Interviewer: The target is a lecithin retinol acyltransferase family protein from an unclassified Pseudoalteromonas, possibly a single domain: MIGLIHQLDKFERKCVKPVIGSVVYCDLFSNLASHSGIYIGSNQIVHLNGKGQVEMVSPERFTAGTTASTIHVSCCGEKPVGSNIASNRAKKKLNTSRKYNLLFDNCHQFVAGCLTGDFDGNANNFLWILEMTMEEQINFNNWRPWRF

The starting design is an 84-residue minibinder: MLSIIEIFEGLLNIVENPDDKAFLKAFLKELRKYKIKDFSEDEIKDMLTRAVLESKKRMPGKDYSPEERGEIFAEVLIEVIKEQ

Predicted starting complex, target first:
Amino acid sequence: MIGLIHQLDKFERKCVKPVIGSVVYCDLFSNLASHSGIYIGSNQIVHLNGKGQVEMVSPERFTAGTTASTIHVSCCGEKPVGSNIASNRAKKKLNTSRKYNLLFDNCHQFVAGCLTGDFDGNANNFLWILEMTMEEQINFNNWRPWRF
Amino acid sequence: MLSIIEIFEGLLNIVENPDDKAFLKAFLKELRKYKIKDFSEDEIKDMLTRAVLESKKRMPGKDYSPEERGEIFAEVLIEVIKEQ
């Protein structure tokens, strides 16, 4: 159901600002290659970068080196949603290194670990799988743009 | 309709990590051996999901180079494509 509702809602997308613990993403190259992180407040996003490092970055740095001009924020209806617990887990992982592979050990699995507490062995390798975890953990049902 | 090869060539051009480059180069080298048609976005999502899950089953543990991971992922993806 998430997919159909999201498609219908795209034409009238209202901008939101993330709340603490929101999941955010941007497109890297195409709609099939995306990058995700956890918003922790104070205009900062925690993510696993392409060097396998967990770092805190601004929205500008989060989208740097991509074709993206928009960050998308986890919402339920028009309201941004997030998890304070996920924000805390993300912060606790700051400045650590993790095994990294573009497809097998990546940013989406890191975000799923923040949401669930299970950082190793989860199968959230793509955004469209991560969305199912988000539906369960933070009552997610759509993305809305953030004008940062 | 989208080209799987073009998508991953685009990713190769933007990744900076040498291990990601090695992974993508090996993956693309194997895929280019086949004539792969274009697919819809939904078809590609389904095939990639199935291929990643199957690839993980074939690579238990941590003793695979980026090149080996790329070759295996390509072989699995081709198998998934042929099952369509």

Where do they meet?

Designer: Mostly at target loops. Binder helix 1 lies against target Leu28, Phe29, Leu32 and Ala33, and helix 2 against Leu102, Leu103 and Phe104. Helix 3 runs from Leu32 past Trp128 and Phe126 to Phe104, which helix 4 also reaches. All structures and binding effects here are computed, not measured in a laboratory.

Interviewer: Binder Val52 touches target Phe104, Asn125 and Phe126. Is the predicted effect of Val52→Thr positive, negative or null?

Designer: About null, so the starting design remains the current lead. Threonine keeps those neighbours, probably because its shape resembles valine's.

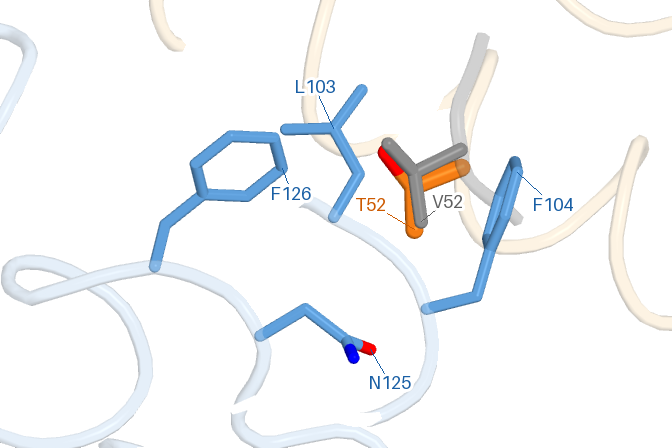
Val52→Thr is shown near target Phe104, Asn125 and Phe126, with the old side chain gray, the new one orange and target residues blue. Only one of the repeated predictions is pictured each time, with dashes for its possible hydrogen bonds; a bond that most other predictions lack is treated as absent in the text.

Interviewer: Binder Phe23 rests against target Leu103 and Phe104. Is Phe23→Gln favourable?

Designer: Roughly neutral in the prediction, and not kept. Glutamine trades that packing for a hydrogen bond to target Asn101, while binder Leu11 and Asp20 settle against target Leu102, perhaps compensating.

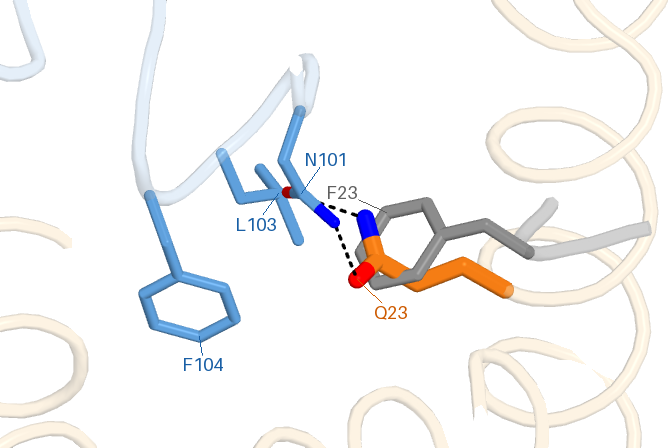
Phe23→Gln is shown with target Asn101, Leu103 and Phe104.

Interviewer: Binder Leu11 contacts target Ala33. Should Leu11→Tyr bind worse than the current lead?

Designer: No, it should bind better, and it becomes the current lead. Tyrosine reaches target Phe29 and Leu102 as well as Ala33, and binder Asp20 and Phe23 gain packing with Leu102. The larger ring seems to bridge two hydrophobic loops.

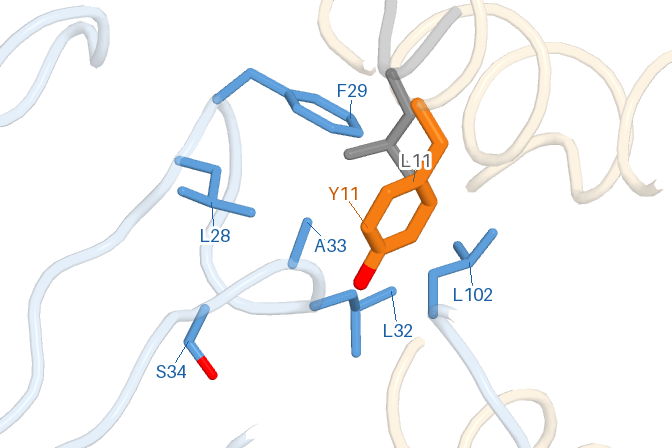
Leu11→Tyr is shown with target Phe29, Ala33 and Leu102.

Interviewer: Binder Lys45, in helix 3, lies against target Leu32 and Trp128. Is binding better after Lys45→Glu, or not?

Designer: Not; it is predicted to be far worse, and is dropped. The complex cannot be placed reliably, so contacts explain nothing. A shorter, negative side chain may suit the tryptophan ring poorly.

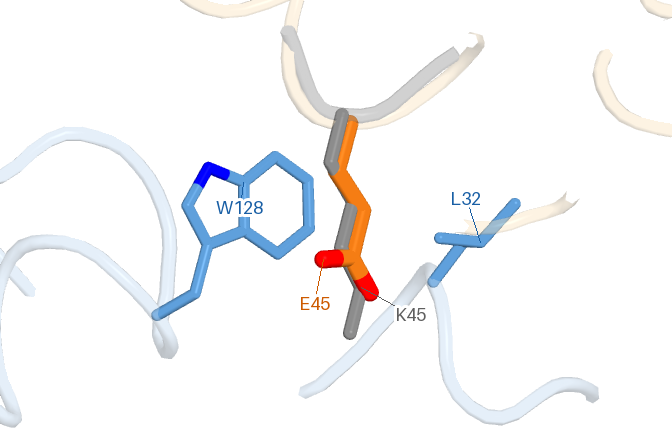
Lys45→Glu is shown with target Leu32 and Trp128.

Interviewer: Binder Ile7 touches target Leu32. Does Ile7→Leu bind less or more avidly?

Designer: More avidly, by prediction, so the current lead now carries Leu7 and Tyr11. Leucine keeps Leu32 and adds target Phe29. Branching farther from the backbone probably brings its bulk closer to that ring.

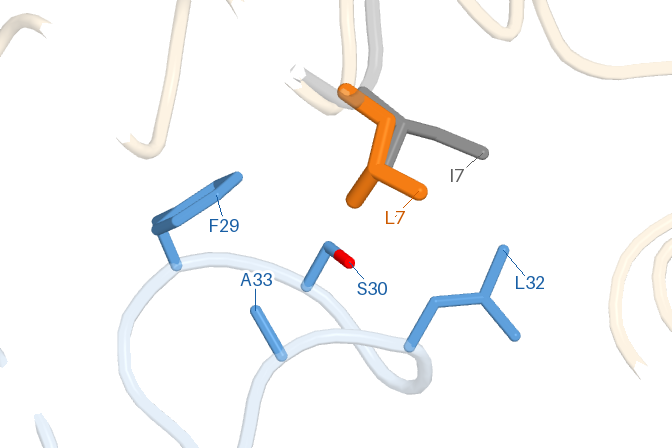
Ile7→Leu is shown with target Phe29 and Leu32.

Interviewer: Binder Phe23 now touches target Leu102, Leu103 and Phe104. On this background, is Phe23→Gln positive, negative or null?

Designer: Strongly negative in the prediction, so Phe23 stays. Glutamine bonds to target Asn101 but retains only Leu103 of those neighbours. Binder Tyr11 gains a backbone hydrogen bond to target Leu32, yet binder Asn17 and Lys56 lose theirs to target Gly50 and Asn125. The ring apparently matters more in this remodelled interface.

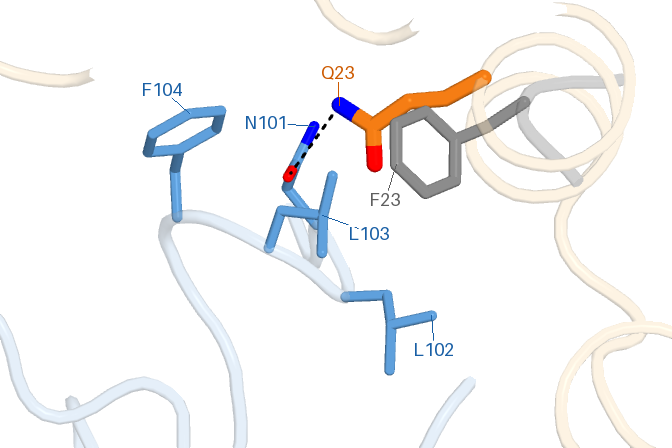
Phe23→Gln is shown with target Asn101, Leu102, Leu103 and Phe104.

Interviewer: Binder Val52 still meets target Phe104, Asn125 and Phe126. Is Val52→Thr favourable in the current lead?

Designer: No, it is modelled as very unfavourable, and rejected. Threonine loses Phe126, and binder Phe23 loses target Leu102. Since the edit is neutral in the starting design, the cost of a hydroxyl here seems to depend on the surrounding packing.

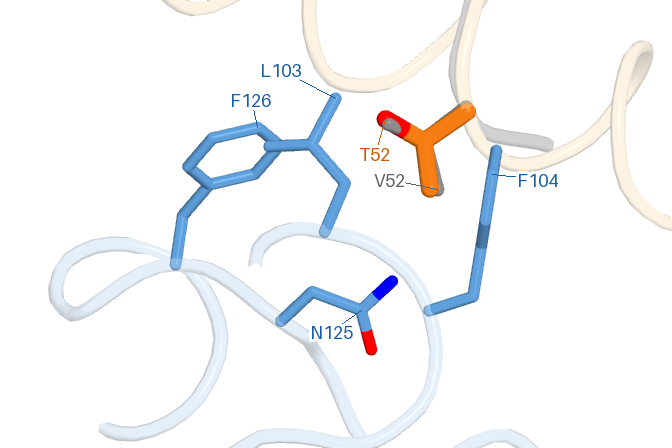
Val52→Thr is shown with target Phe104, Asn125 and Phe126.

Interviewer: Binder Leu7 sits against target Phe29 and Leu32. Should Leu7→Val bind worse?

Designer: Yes, it should be far worse. Valine holds Leu32 but misses Phe29, as isoleucine does, suggesting that reach matters alongside hydrophobicity.

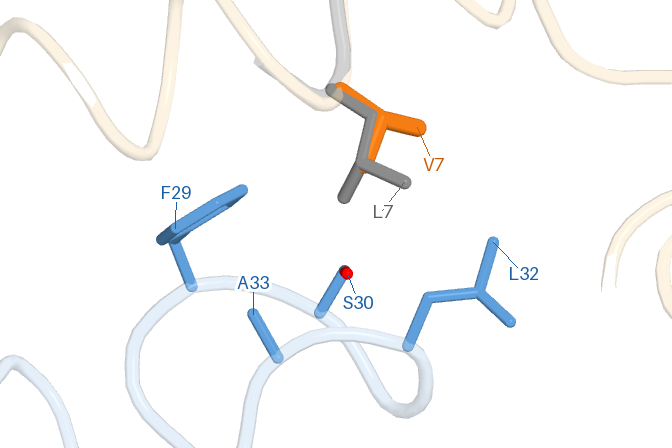
Leu7→Val is shown with target Phe29 and Leu32.

Interviewer: With that same leucine against Phe29 and Leu32, is binding better after Leu7→Lys?

Designer: No, the prediction is much worse, so Leu7 stays. Lysine only grazes target Phe29, Ser30 and Leu32. Binder Tyr11 and Ile14 lose Phe29, and although binder Leu2 picks it up, a charged group probably fits this greasy patch badly.

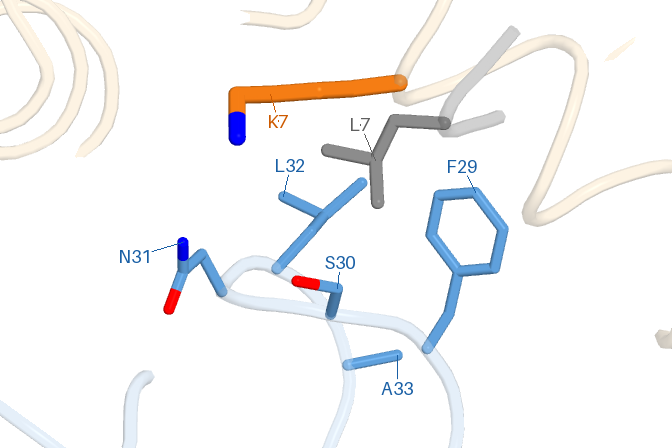
Leu7→Lys is shown with target Phe29, Ser30 and Leu32.

Interviewer: Binder Glu41, in helix 3, leans on target Leu32. Does Glu41→Gly bind less or more avidly?

Designer: Less avidly in the model, so it is discarded. Glycine hardly reaches Leu32, and binder Phe23 loses target Leu102. Removing the side chain likely uncovers Leu32 and may loosen the helix.

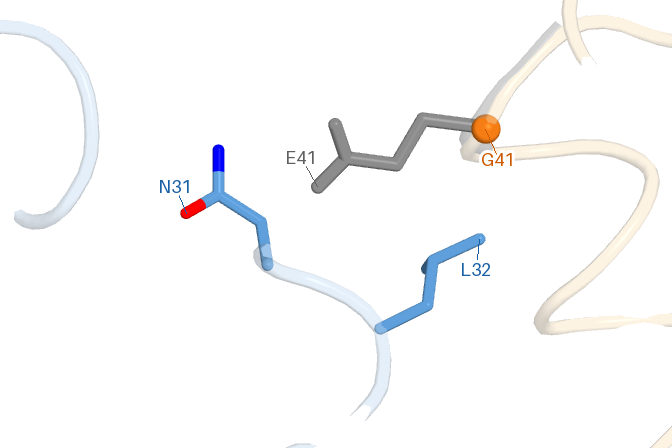
Glu41→Gly is shown with target Asn31 and Leu32.

Interviewer: Given that same Leu32 contact, is Glu41→Gln positive, negative or null?

Designer: Essentially null, as computed, and Glu41 stays. Glutamine preserves the contact, so side-chain length seems to count more than charge.

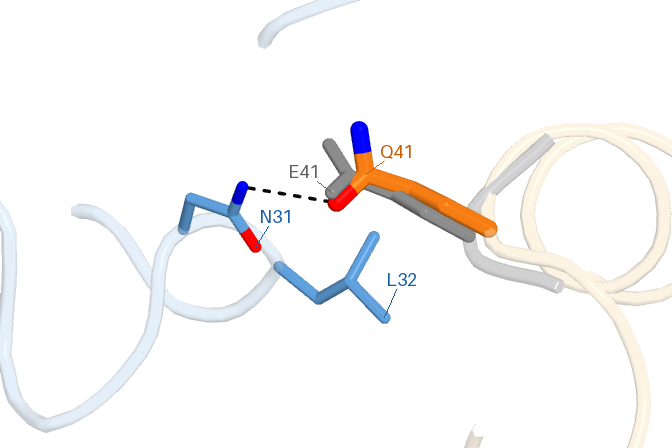
Glu41→Gln is shown with target Asn31 and Leu32.

Interviewer: Binder Ser55, in helix 3, adjoins target Phe104. Is Ser55→Phe favourable?

Designer: No, it is predicted to be strongly unfavourable, and is dropped. The ring touches Phe104, but binder Asn17, Phe23 and Val52 lose target Gly50, Leu102 and Asn125, respectively. Its bulk probably shifts the binder at an already crowded spot.

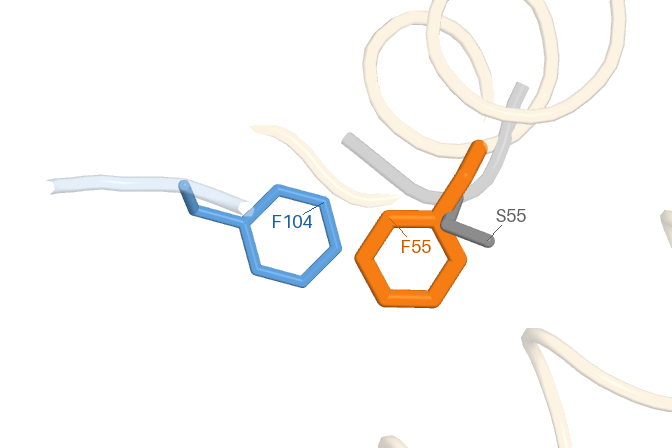
Ser55→Phe is shown with target Phe104.

Interviewer: Binder Tyr11 spans target Phe29, Ala33 and Leu102. Should Tyr11→Phe bind worse?

Designer: Yes, it should, so tyrosine stays. Phenylalanine keeps those neighbours, though binder Phe23 loses Leu102. The hydroxyl seems useful, but it makes no hydrogen bond to the target in the current lead, so the reason is unclear.

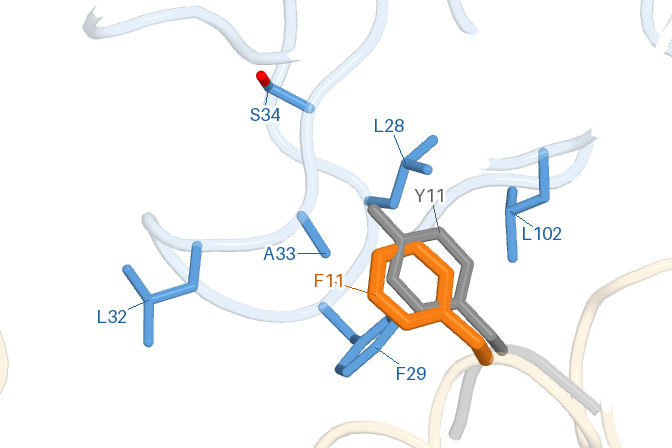
Tyr11→Phe is shown with target Phe29, Ala33 and Leu102.

Interviewer: Binder Lys62, in a loop, just brushes target Lys99. Is binding better after Lys62→Arg?

Designer: Not better; the prediction is about unchanged, and the edit is left out. Arginine is just as marginal, as might be expected when the charge is conserved at the rim.

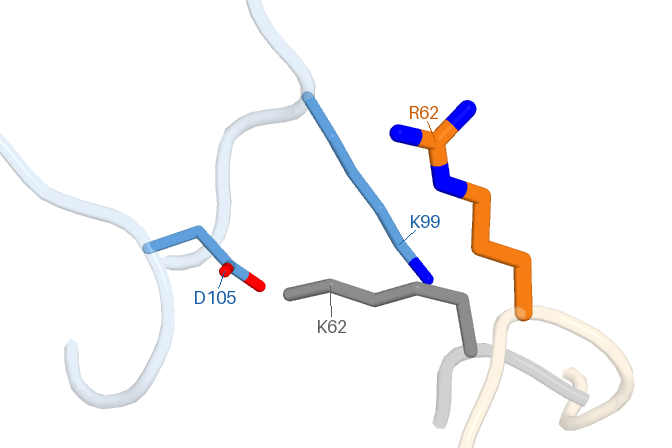
Lys62→Arg is shown with target Lys99 and Asp105.

Interviewer: Back at binder Phe23, against target Leu102, Leu103 and Phe104, does Phe23→Lys bind less or more avidly?

Designer: Less avidly, by prediction, and it is not kept. Lysine finds no stable partner, and binder Asn17 and Asp20 lose their hydrogen bonds to the backbone of target Gly50 and Leu102. New contacts from binder Tyr11 and Val52 apparently cannot replace the ring's packing.

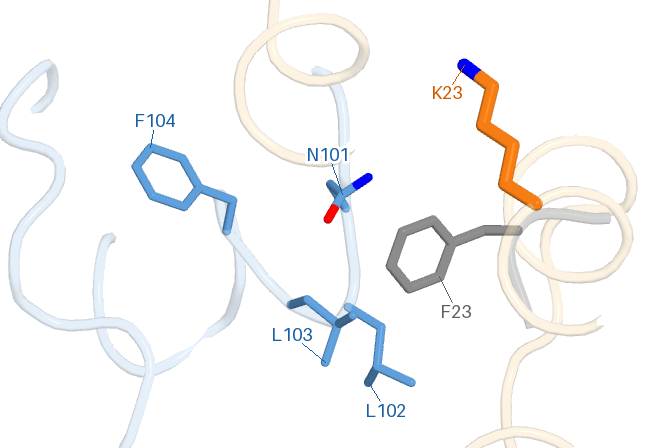
Phe23→Lys is shown with target Asn101, Leu102, Leu103 and Phe104.

Interviewer: Binder Lys45 still rests on target Leu32 and Trp128. Is Lys45→Met positive, negative or null?

Designer: The modelled effect is strongly negative, so lysine stays. Methionine keeps both contacts and adds target Ile2, while binder Phe23 loses target Leu102. That hardly explains so large a drop. With glutamate also faring badly, the positive charge may matter, perhaps through attraction to the tryptophan ring.

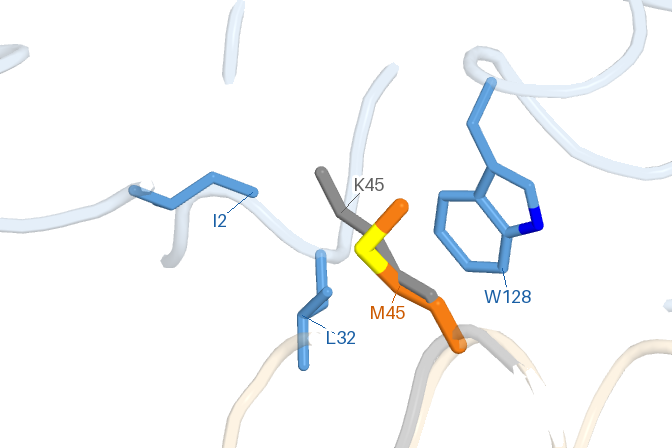
Lys45→Met is shown with target Ile2, Leu32 and Trp128.

Interviewer: Binder Met59, in the loop after helix 3, touches target Phe104. Is Met59→Thr favourable?

Designer: No, it is predicted to be unfavourable, and is dropped. Threonine makes no lasting target contact, probably being too short. Binder Phe23 also loses target Leu102, and binder Lys56 its hydrogen bond to target Asn125.

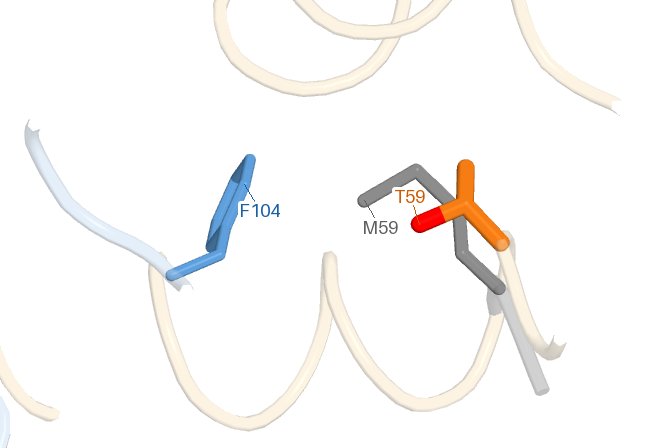
Met59→Thr is shown with target Phe104.

Interviewer: Which design is best overall?

Designer: Ile7→Leu + Leu11→Tyr, with a confidently modelled interface and far better predicted binding than the start: MLSIIELFEGYLNIVENPDDKAFLKAFLKELRKYKIKDFSEDEIKDMLTRAVLESKKRMPGKDYSPEERGEIFAEVLIEVIKEQ

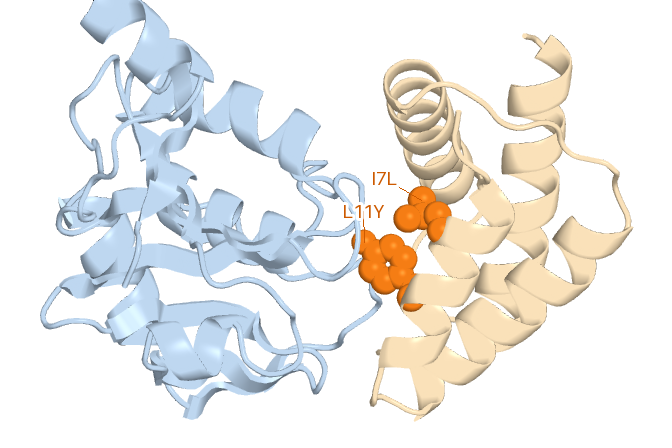
The final complex shows the target pale blue, the binder pale orange and the side chains that differ from the start as orange spheres.

Interviewer: What does this target want from a binder?

Designer: The predictions favour close hydrophobic cover for its loops. On the binder, that means leucine at 7 to reach target Phe29 and Leu32, and tyrosine at 11 to link target Phe29, Ala33 and Leu102. Around target Phe104, they favour aromatic Phe23, nonpolar Val52, small Ser55 and long Met59. Position 45 prefers lysine beside target Trp128, while 41 accepts glutamate or glutamine against target Leu32, and 62 takes lysine or arginine.

They disfavour shortening 7, 41 or 59, charge at 7 or 23, bulk at 55, and losing Tyr11's hydroxyl or Lys45's charge. Polar replacements at 23 and 52 look harmless in the starting design but are predicted to be costly once Leu7 and Tyr11 are present.